# Binding the strands of aspartate kinase

A phenylalanine on a β-strand marks this site on a bacterial aspartate kinase, and a 64-residue helical minibinder gathers nonpolar side chains around its ring. All structures and binding outcomes here are computer predictions, not measurements.

Target sequence: MSFGEKIKVGGIMAHSGLASISVHSVSKRDDNIGIILHSLGKKNINLEFIVHHLNINGNGDLTFCIDKNKLELALGVIEEVKSLIEIEEISYHPEVAILSVFGPHFREKPLISGLMFNALGKAGIHILAISTSISSCSCLININQMEEAIKALYNVFEAPPLTNFIR

Starting binder: SEAQEMIAEAEEAIENIEELTREEFEAGIERWYEVAVETEDEDERAELFRLMERVASLFALLNQ

A model of the two together, with the target as the first chain:
């Protein structure tokens, strides 16, 4: 294990003030995800951290985050949508944070995600969901572990100081 | 500022996400990242990163 050397990344972001909602067993029909997104948009509910996982049987789970103060409104919207599409279950976490590491595109992505989740795992952080993209690696965590998780990332990554999304 | 221009560009990409091609998506992310890492204003840099994550999440959802 290398000591004293940190991997440089473009930034580390923590976004709090969020709740998460998971919609279970949304079928792969193209219009079901669209119906959910459209219905939430009509209520001016902005979505953060949107992931969808399809099961072998063609159903899957959609997970996303919203302003925690809009949780009851969002749950009501999804309950109404149940009359239009098949949904087995709706679950939520009332206080979560998104923790992200931003790095160079493509060639740095596997290294960044591996280091990130190894550091979080060693720190005992319970990861609720993971999303990766071309230039970022993000996870959803319970708000009460946010400070420990941020510290764990700065032990592995060199990045500008964390600020500004926590409001 | 250049950061504000990229923020507006990313917001427009979100509004037109269903018409965004893979090439446009990848070029946008690269451009937004390059500006974000050079942005000294912490609020603007953070907003760029947040928008990049949001564009990527929506693009992945709609193009799987």
């Amino acid at each position: 294990m290398s000591f004293g050397e940190k991997i440089k990344v473009g930034g580390i972001m923590a976004h709090s003030g969020l709740a998460s909602i998971s919609v279970h067993s949304v079928s792969k029909r193209d219009d079901n995800i669209g119906i959910i997104l459209h219905s939430l948009g009509k209520k001016n509910i902005n979505l953060e951290f949107i992931v969808h996982h399809l099961n072998i049987n063609g159903n899957g789970d959609l997970t996303f985050c919203i302003d925690k103060n809009k949780l009851e409104l969002a749950l009501g919207v999804i309950e109404e949508v149940k009359s239009l599409i098949e949904i087995e279950e709706i679950s939520y976490h009332p206080e979560v944070a998104i923790l992200s590491v931003f790095g160079p595109h493509f060639r740095e992505k596997p290294l960044i995600s591996g280091l990130m989740f190894n550091a979080l795992g060693k720190a005992g952080i319970h990861i609720l969901a993971i999303s990766t993209s071309i230039s970022s690696c993000s996870c959803l965590i319970n708000i009460n572990q946010m400070e420990e998780a941020i510290k764990a990332l700065y032990n592995v990554f060199e990045a500008p100081p964390l600020t500004n999304f926590i409001r | 500022s250049e950061a504000q221009e990229m923020i507006a560009e990313a917001e427009e990409a979100i509004e037109n996400i269903e018409e965004l091609t893979r090439e446009e998506f990848e070029a946008g992310i690269e451009r937004w990242y390059e500006v974000a890492v050079e942005t000294e204003d912490e609020d603007e840099r953070a907003e760029l990163f947040r928008l990049m994550e949001r564009v990527a999440s929506l693009f992945a959802l709609l193009n799987q």

Binder Tyr33, on helix 2, and Phe49 and Met52, on helix 3, meet that ring, target Phe102. Each candidate is made from the current lead, initially the starting binder.

## Along helix 3 and its neighbours

Would you expect Phe49 to Met with Ala60 to Asn to destabilise the complex? No, it is predicted to be greatly stabilised, and both substitutions are carried forward. Flexible Met49 keeps target Phe102 and also reaches Met13 and Thr163. Further along helix 3, Asn60 hydrogen-bonds to the backbone of target Thr132, where alanine had no lasting contact. Either change could account for the gain.

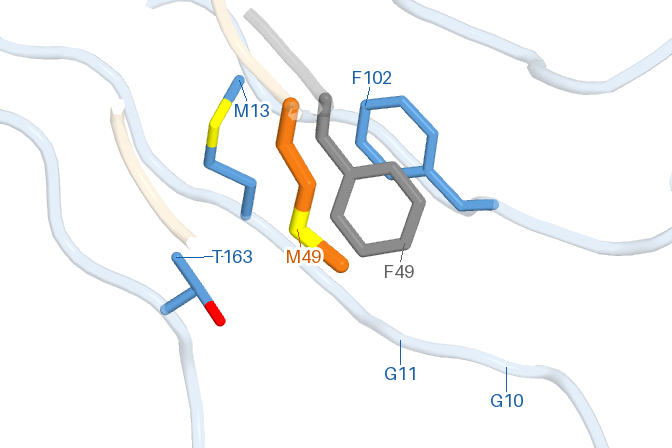
Phe49 to Met near target Met13, Phe102 and Thr163, with the old side chain gray, the new one orange and target residues blue. Dashes in these pictures mark polar contacts in a single prediction; only those that persist from model to model count as bonds in the text.

Does Glu47 to Phe with Arg50 to Gln weaken binding? Yes, predicted binding falls sharply. Glu47 only grazes target Phe165, but Arg50 lies against target His15 and Phe165 and forms a salt bridge with Glu48. The candidate cannot be placed reliably, so the lost charge is only a plausible cause.

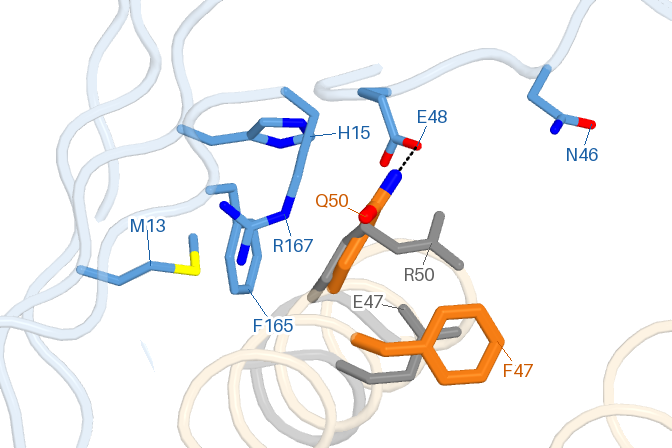
Arg50 to Gln and Glu47 to Phe near target His15, Glu48 and Phe165.

Is the candidate with Ala46 to Glu and Ala56 to Pro worse at binding than the current lead? Yes, it is predicted to be far worse, with no dependable binding geometry. Ala46 rests on target Phe165, and Ala56 brushes target Ser133. Glutamate brings charge to a nonpolar contact, while proline may disrupt helix 3.

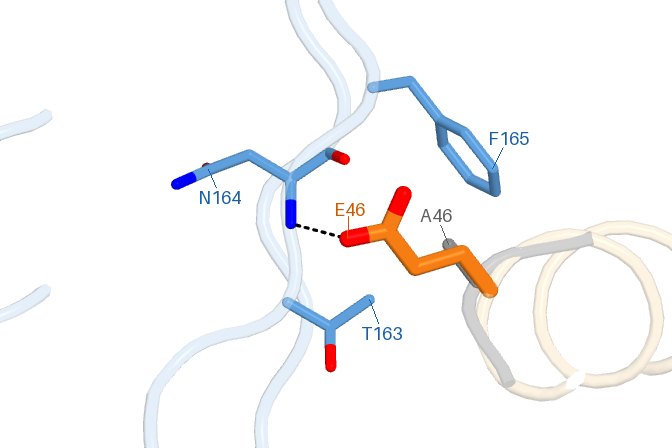
Ala46 to Glu near target Thr163, Asn164 and Phe165.

Would Met52 to Tyr with Gln64 to Asn make binding weaker or stronger? Much weaker, the model predicts, and the binder's position becomes uncertain. Met52 touches target Phe102, while terminal Gln64 hydrogen-bonds to target His52. A rigid ring may crowd the first contact, and a shorter amide may miss the second.

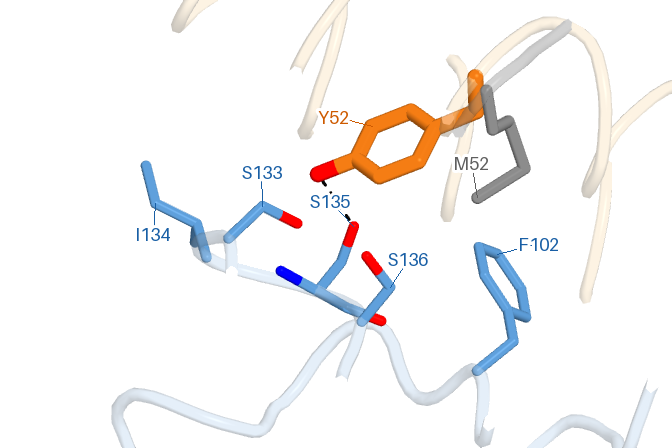
Met52 to Tyr near target Phe102, Ile134 and Ser135.

Would the candidate with Glu26 to Tyr and Met52 to Trp outcompete the current lead? No, it is expected to lose by a wide margin. Tyrosine cannot replace the salt bridge from Glu26, on helix 2, to target Arg107, and tryptophan may be too bulky beside target Phe102. No trustworthy structure emerges to check either idea.

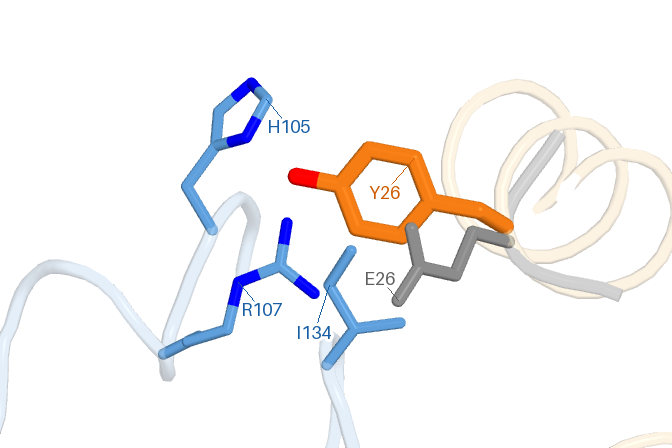
Glu26 to Tyr, laid onto the earlier design's pose, near target His105, Arg107 and Ile134.

## The binder's C-terminal end

Would you expect Leu61 to Phe to destabilise the complex? No, modelled stability improves, and this becomes the current lead. Leu61, late in helix 3, contacts target Ile33, Ile50 and His52. The larger ring keeps these and adds target Leu37 and Leu62, suggesting that it fills this mostly hydrophobic pocket more fully.

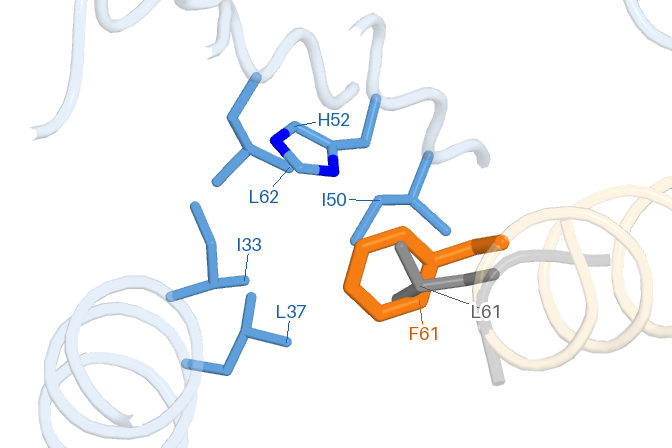
Leu61 to Phe among target Ile33, Leu37, Ile50, His52 and Leu62.

Does Val37 to His with Gln64 to Tyr weaken binding? Yes, severely in the prediction, which leaves the new contacts unresolved. Val37, on helix 2, sits against target Gly10, and Gln64 hydrogen-bonds to the backbone of target His52. Either ring might fit poorly so close to the target's main chain.

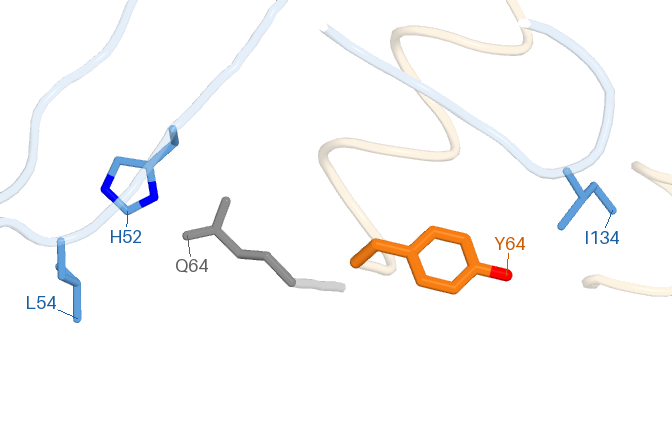
Gln64 to Tyr near target His52, Leu54 and Ile134.

Is the candidate with Asn60 to Ser and Gln64 to Ser a worse binder than the current lead? Yes, it is computed to be worse. Asn60 hydrogen-bonds to target Ser131 and the Thr132 backbone, and Gln64 to the target's His52 backbone. Neither serine holds a consistent contact, probably for lack of reach.

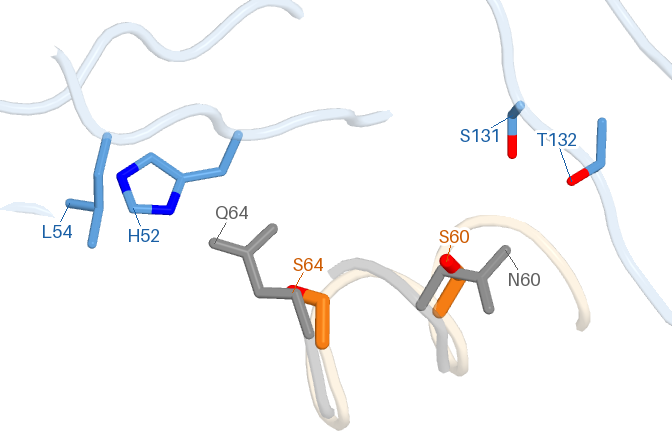
Asn60 to Ser and Gln64 to Ser near target His52, Ser131 and Thr132.

## Charges and rings across both helices

Would Glu26 to His with Arg50 to Leu give weaker or stronger binding? Far weaker, by prediction. His26 still touches target Ile134 and Leu50 still touches target Phe165, but the salt bridges to target Arg107 and Glu48 disappear, along with packing against His15. Charge pairing probably matters, though the substitutions cannot be judged separately.

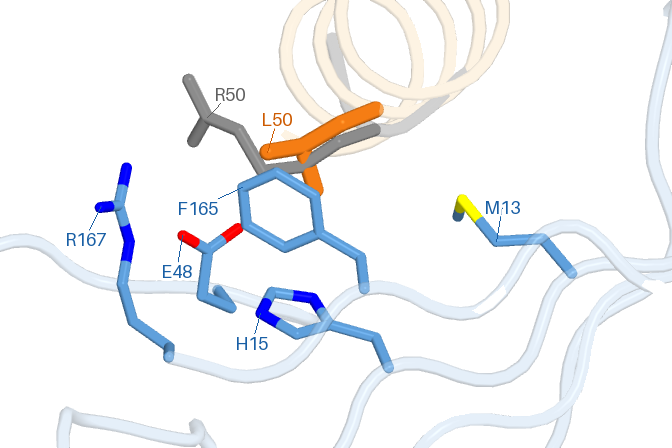
Arg50 to Leu near target His15, Glu48 and Phe165.

Would the candidate with Tyr33 to Arg and Glu47 to Ala outcompete the current lead? No, it is predicted to lose heavily and finds no convincing fit. Tyr33 spans target Gly10, Phe102, Gly103, Pro104 and Ser135, whereas Glu47 hardly reaches target Phe165. Arginine plausibly suits the tyrosine's uncharged patch badly, but it is not tested alone.

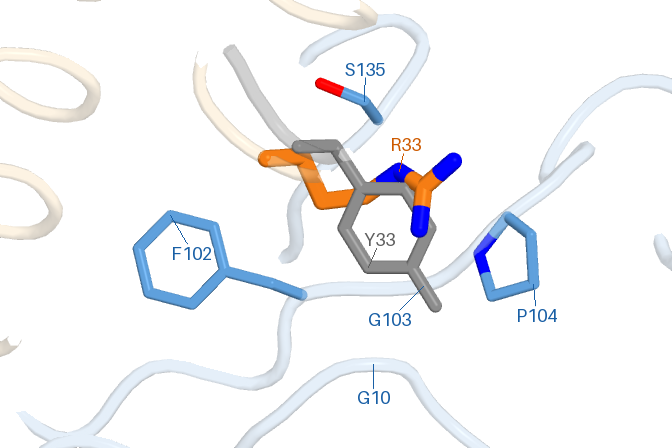
Tyr33 to Arg near target Gly10, Phe102 and Pro104.

Would you expect Phe25 to Leu with Phe61 to Ile to destabilise the complex? Yes, the model predicts a large loss and gives no reliable arrangement. Phe25, on helix 2, leans on target Ser133, and Phe61 occupies the pocket around target Ile50. Smaller side chains may loosen both contacts, and β-branched isoleucine may be the wrong shape.

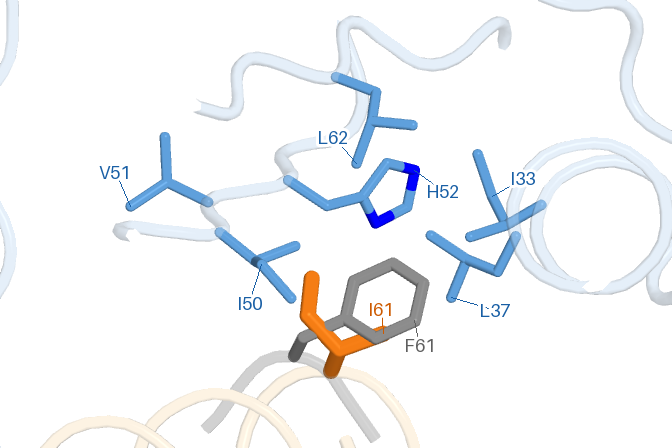
Phe61 to Ile among target Ile33, Leu37, Ile50 and Leu62.

## The central strands and their edges

Does Gly28 to Ala with Glu53 to Val weaken binding? No, predicted binding strengthens, and both join the current lead. Glu53, midway along helix 3, hydrogen-bonds to target His15 and Ser100 and lies against Met13 and Ile98. Val53 instead meets target Phe49 and Phe102, perhaps avoiding the cost of burying a charge. Position 28 has no stable target contact either way, but alanine may steady helix 2.

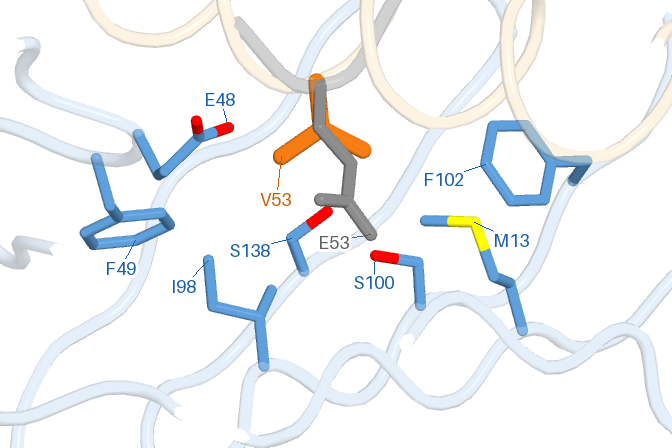
Glu53 to Val near target Met13, Phe49, Ser100 and Phe102.

Is the candidate with Glu30 to Pro and Asn60 to Leu worse at binding than the current lead? Yes, it is predicted to be worse. Glu30 packs against target Ile134, which proline only skims while possibly straining helix 2. Leu60 touches target Ser133 but gives up the hydrogen bonds to Ser131 and Thr132.

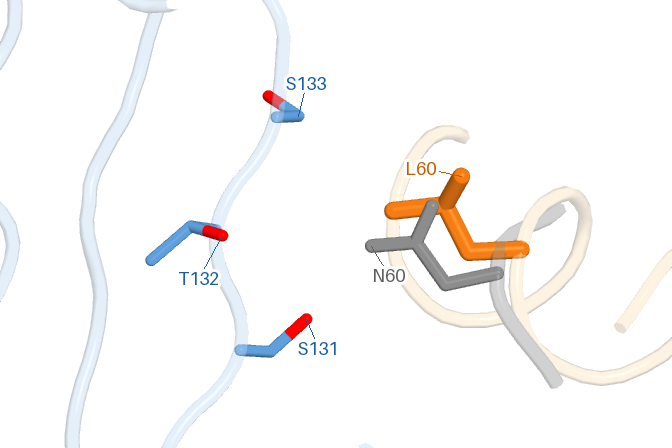
Asn60 to Leu near target Ser131, Thr132 and Ser133.

Would Phe61 to Leu make binding weaker or stronger? Probably neither: the predictions are roughly equal, and Phe61 stays. Leucine loses target Leu37 and Leu62, while binder Arg50 and Ser57 gain packing against target Glu48 and Ile50, respectively. The ring's earlier advantage may therefore depend on the surrounding sequence.

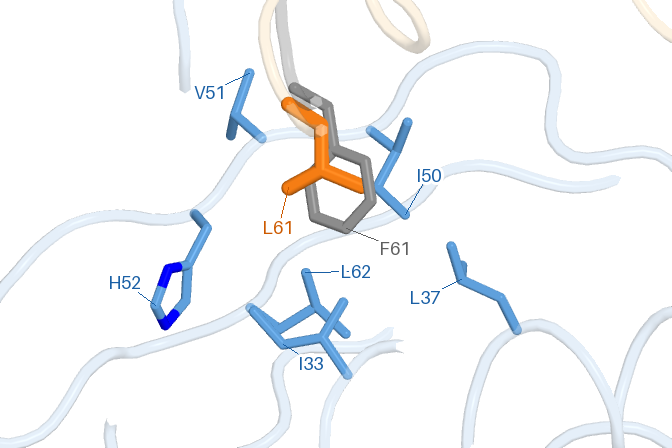
Phe61 to Leu among target Ile33, Leu37, Ile50 and Leu62.

Would the candidate with Arg54 to Phe and Asn60 to Ser outcompete the current lead? Plausibly not; they are modelled as evenly matched, and the lead stays. On helix 3, Phe54 trades arginine's hydrogen bond to the backbone of target Leu47 for packing there, and keeps touching Glu48. Ser60 loses asparagine's hydrogen bonds, so either the ring compensates or those bonds matter little here.

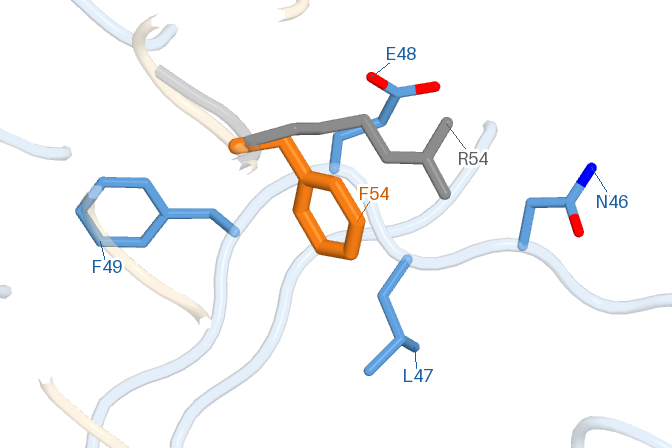
Arg54 to Phe near target Leu47, Glu48 and Phe49.

Would you expect Asn60 to Glu with Phe61 to Asp to destabilise the complex? Yes, computed stability drops steeply, with no settled placement. Aspartate would put a charge in the hydrophobic pocket, and glutamate cannot donate hydrogen bonds as asparagine can near target Ser131 and Thr132. Both may contribute.

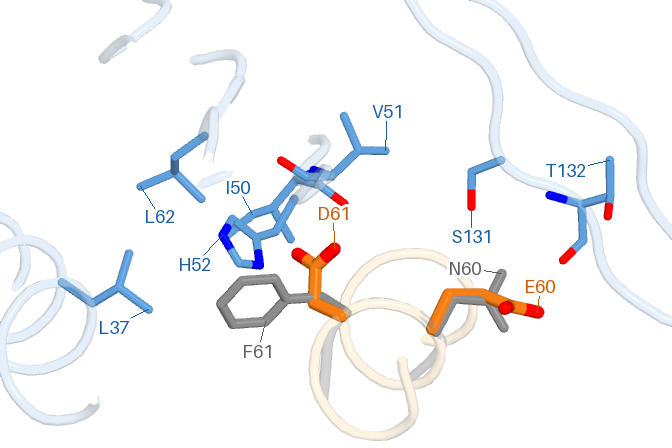
Phe61 to Asp and Asn60 to Glu, laid onto the earlier design's pose, near target Leu37, Ile50, Ser131 and Thr132.

Does Tyr33 to Val with Met49 to Tyr weaken binding? No, predicted binding looks unaffected, and the current lead is retained. Val33 keeps target Phe102, Gly103 and Ser135 but loses Gly10 and Pro104. Tyr49 matches methionine's contacts with target Met13, Phe102 and Thr163, suggesting that this patch accepts several uncharged shapes.

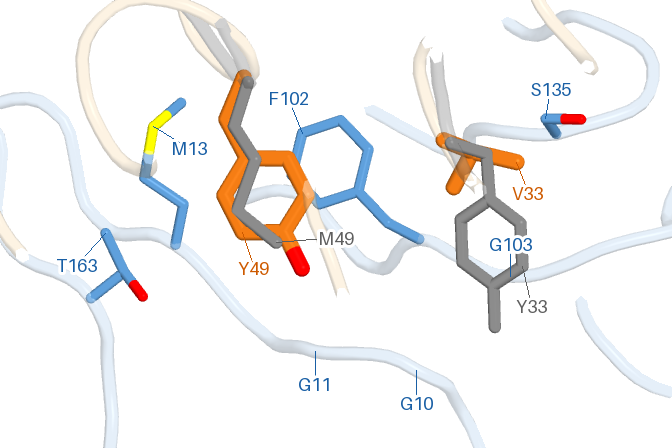
Tyr33 to Val and Met49 to Tyr near target Gly10, Met13, Phe102 and Thr163.

## The whole interface

The best design combines Gly28 to Ala, Phe49 to Met, Glu53 to Val, Ala60 to Asn and Leu61 to Phe. It has a confidently modelled interface and is predicted to bind far better than the start.

Final binder: SEAQEMIAEAEEAIENIEELTREEFEAAIERWYEVAVETEDEDERAELMRLMVRVASLFNFLNQ

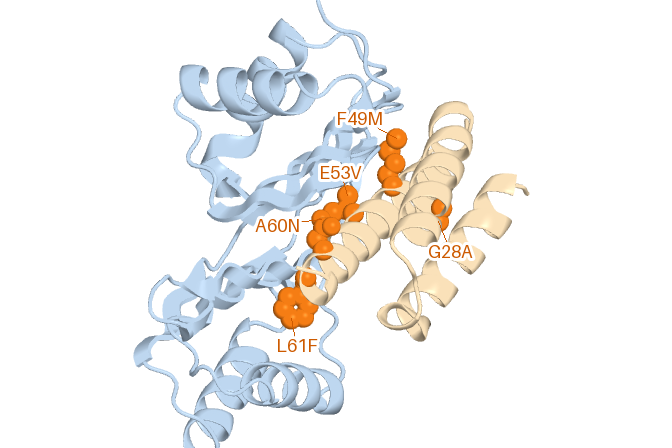
The final complex, with the target pale blue, the binder pale orange and side chains that differ from the start as orange spheres.

The predictions favor uncharged packing around target Phe102, supplied by binder Tyr33, Met49, Met52 and Val53; Val33 with Tyr49 does about as well. Binder position 61 suits phenylalanine or, in the final setting, leucine. Around these contacts, the favored designs keep binder Glu26 and Arg50 opposite target Arg107 and Glu48, and hydrogen-bonding amides at binder positions 60 and 64, although Ser60 is tolerated alongside Phe54.

The predictions argue against losing those salt bridges, adding charge at binder positions 33, 46 or 61, placing large rings at 37, 52 or 64, or putting proline in the contacting helices. These warnings come from paired substitutions, so each individual cause remains an inference.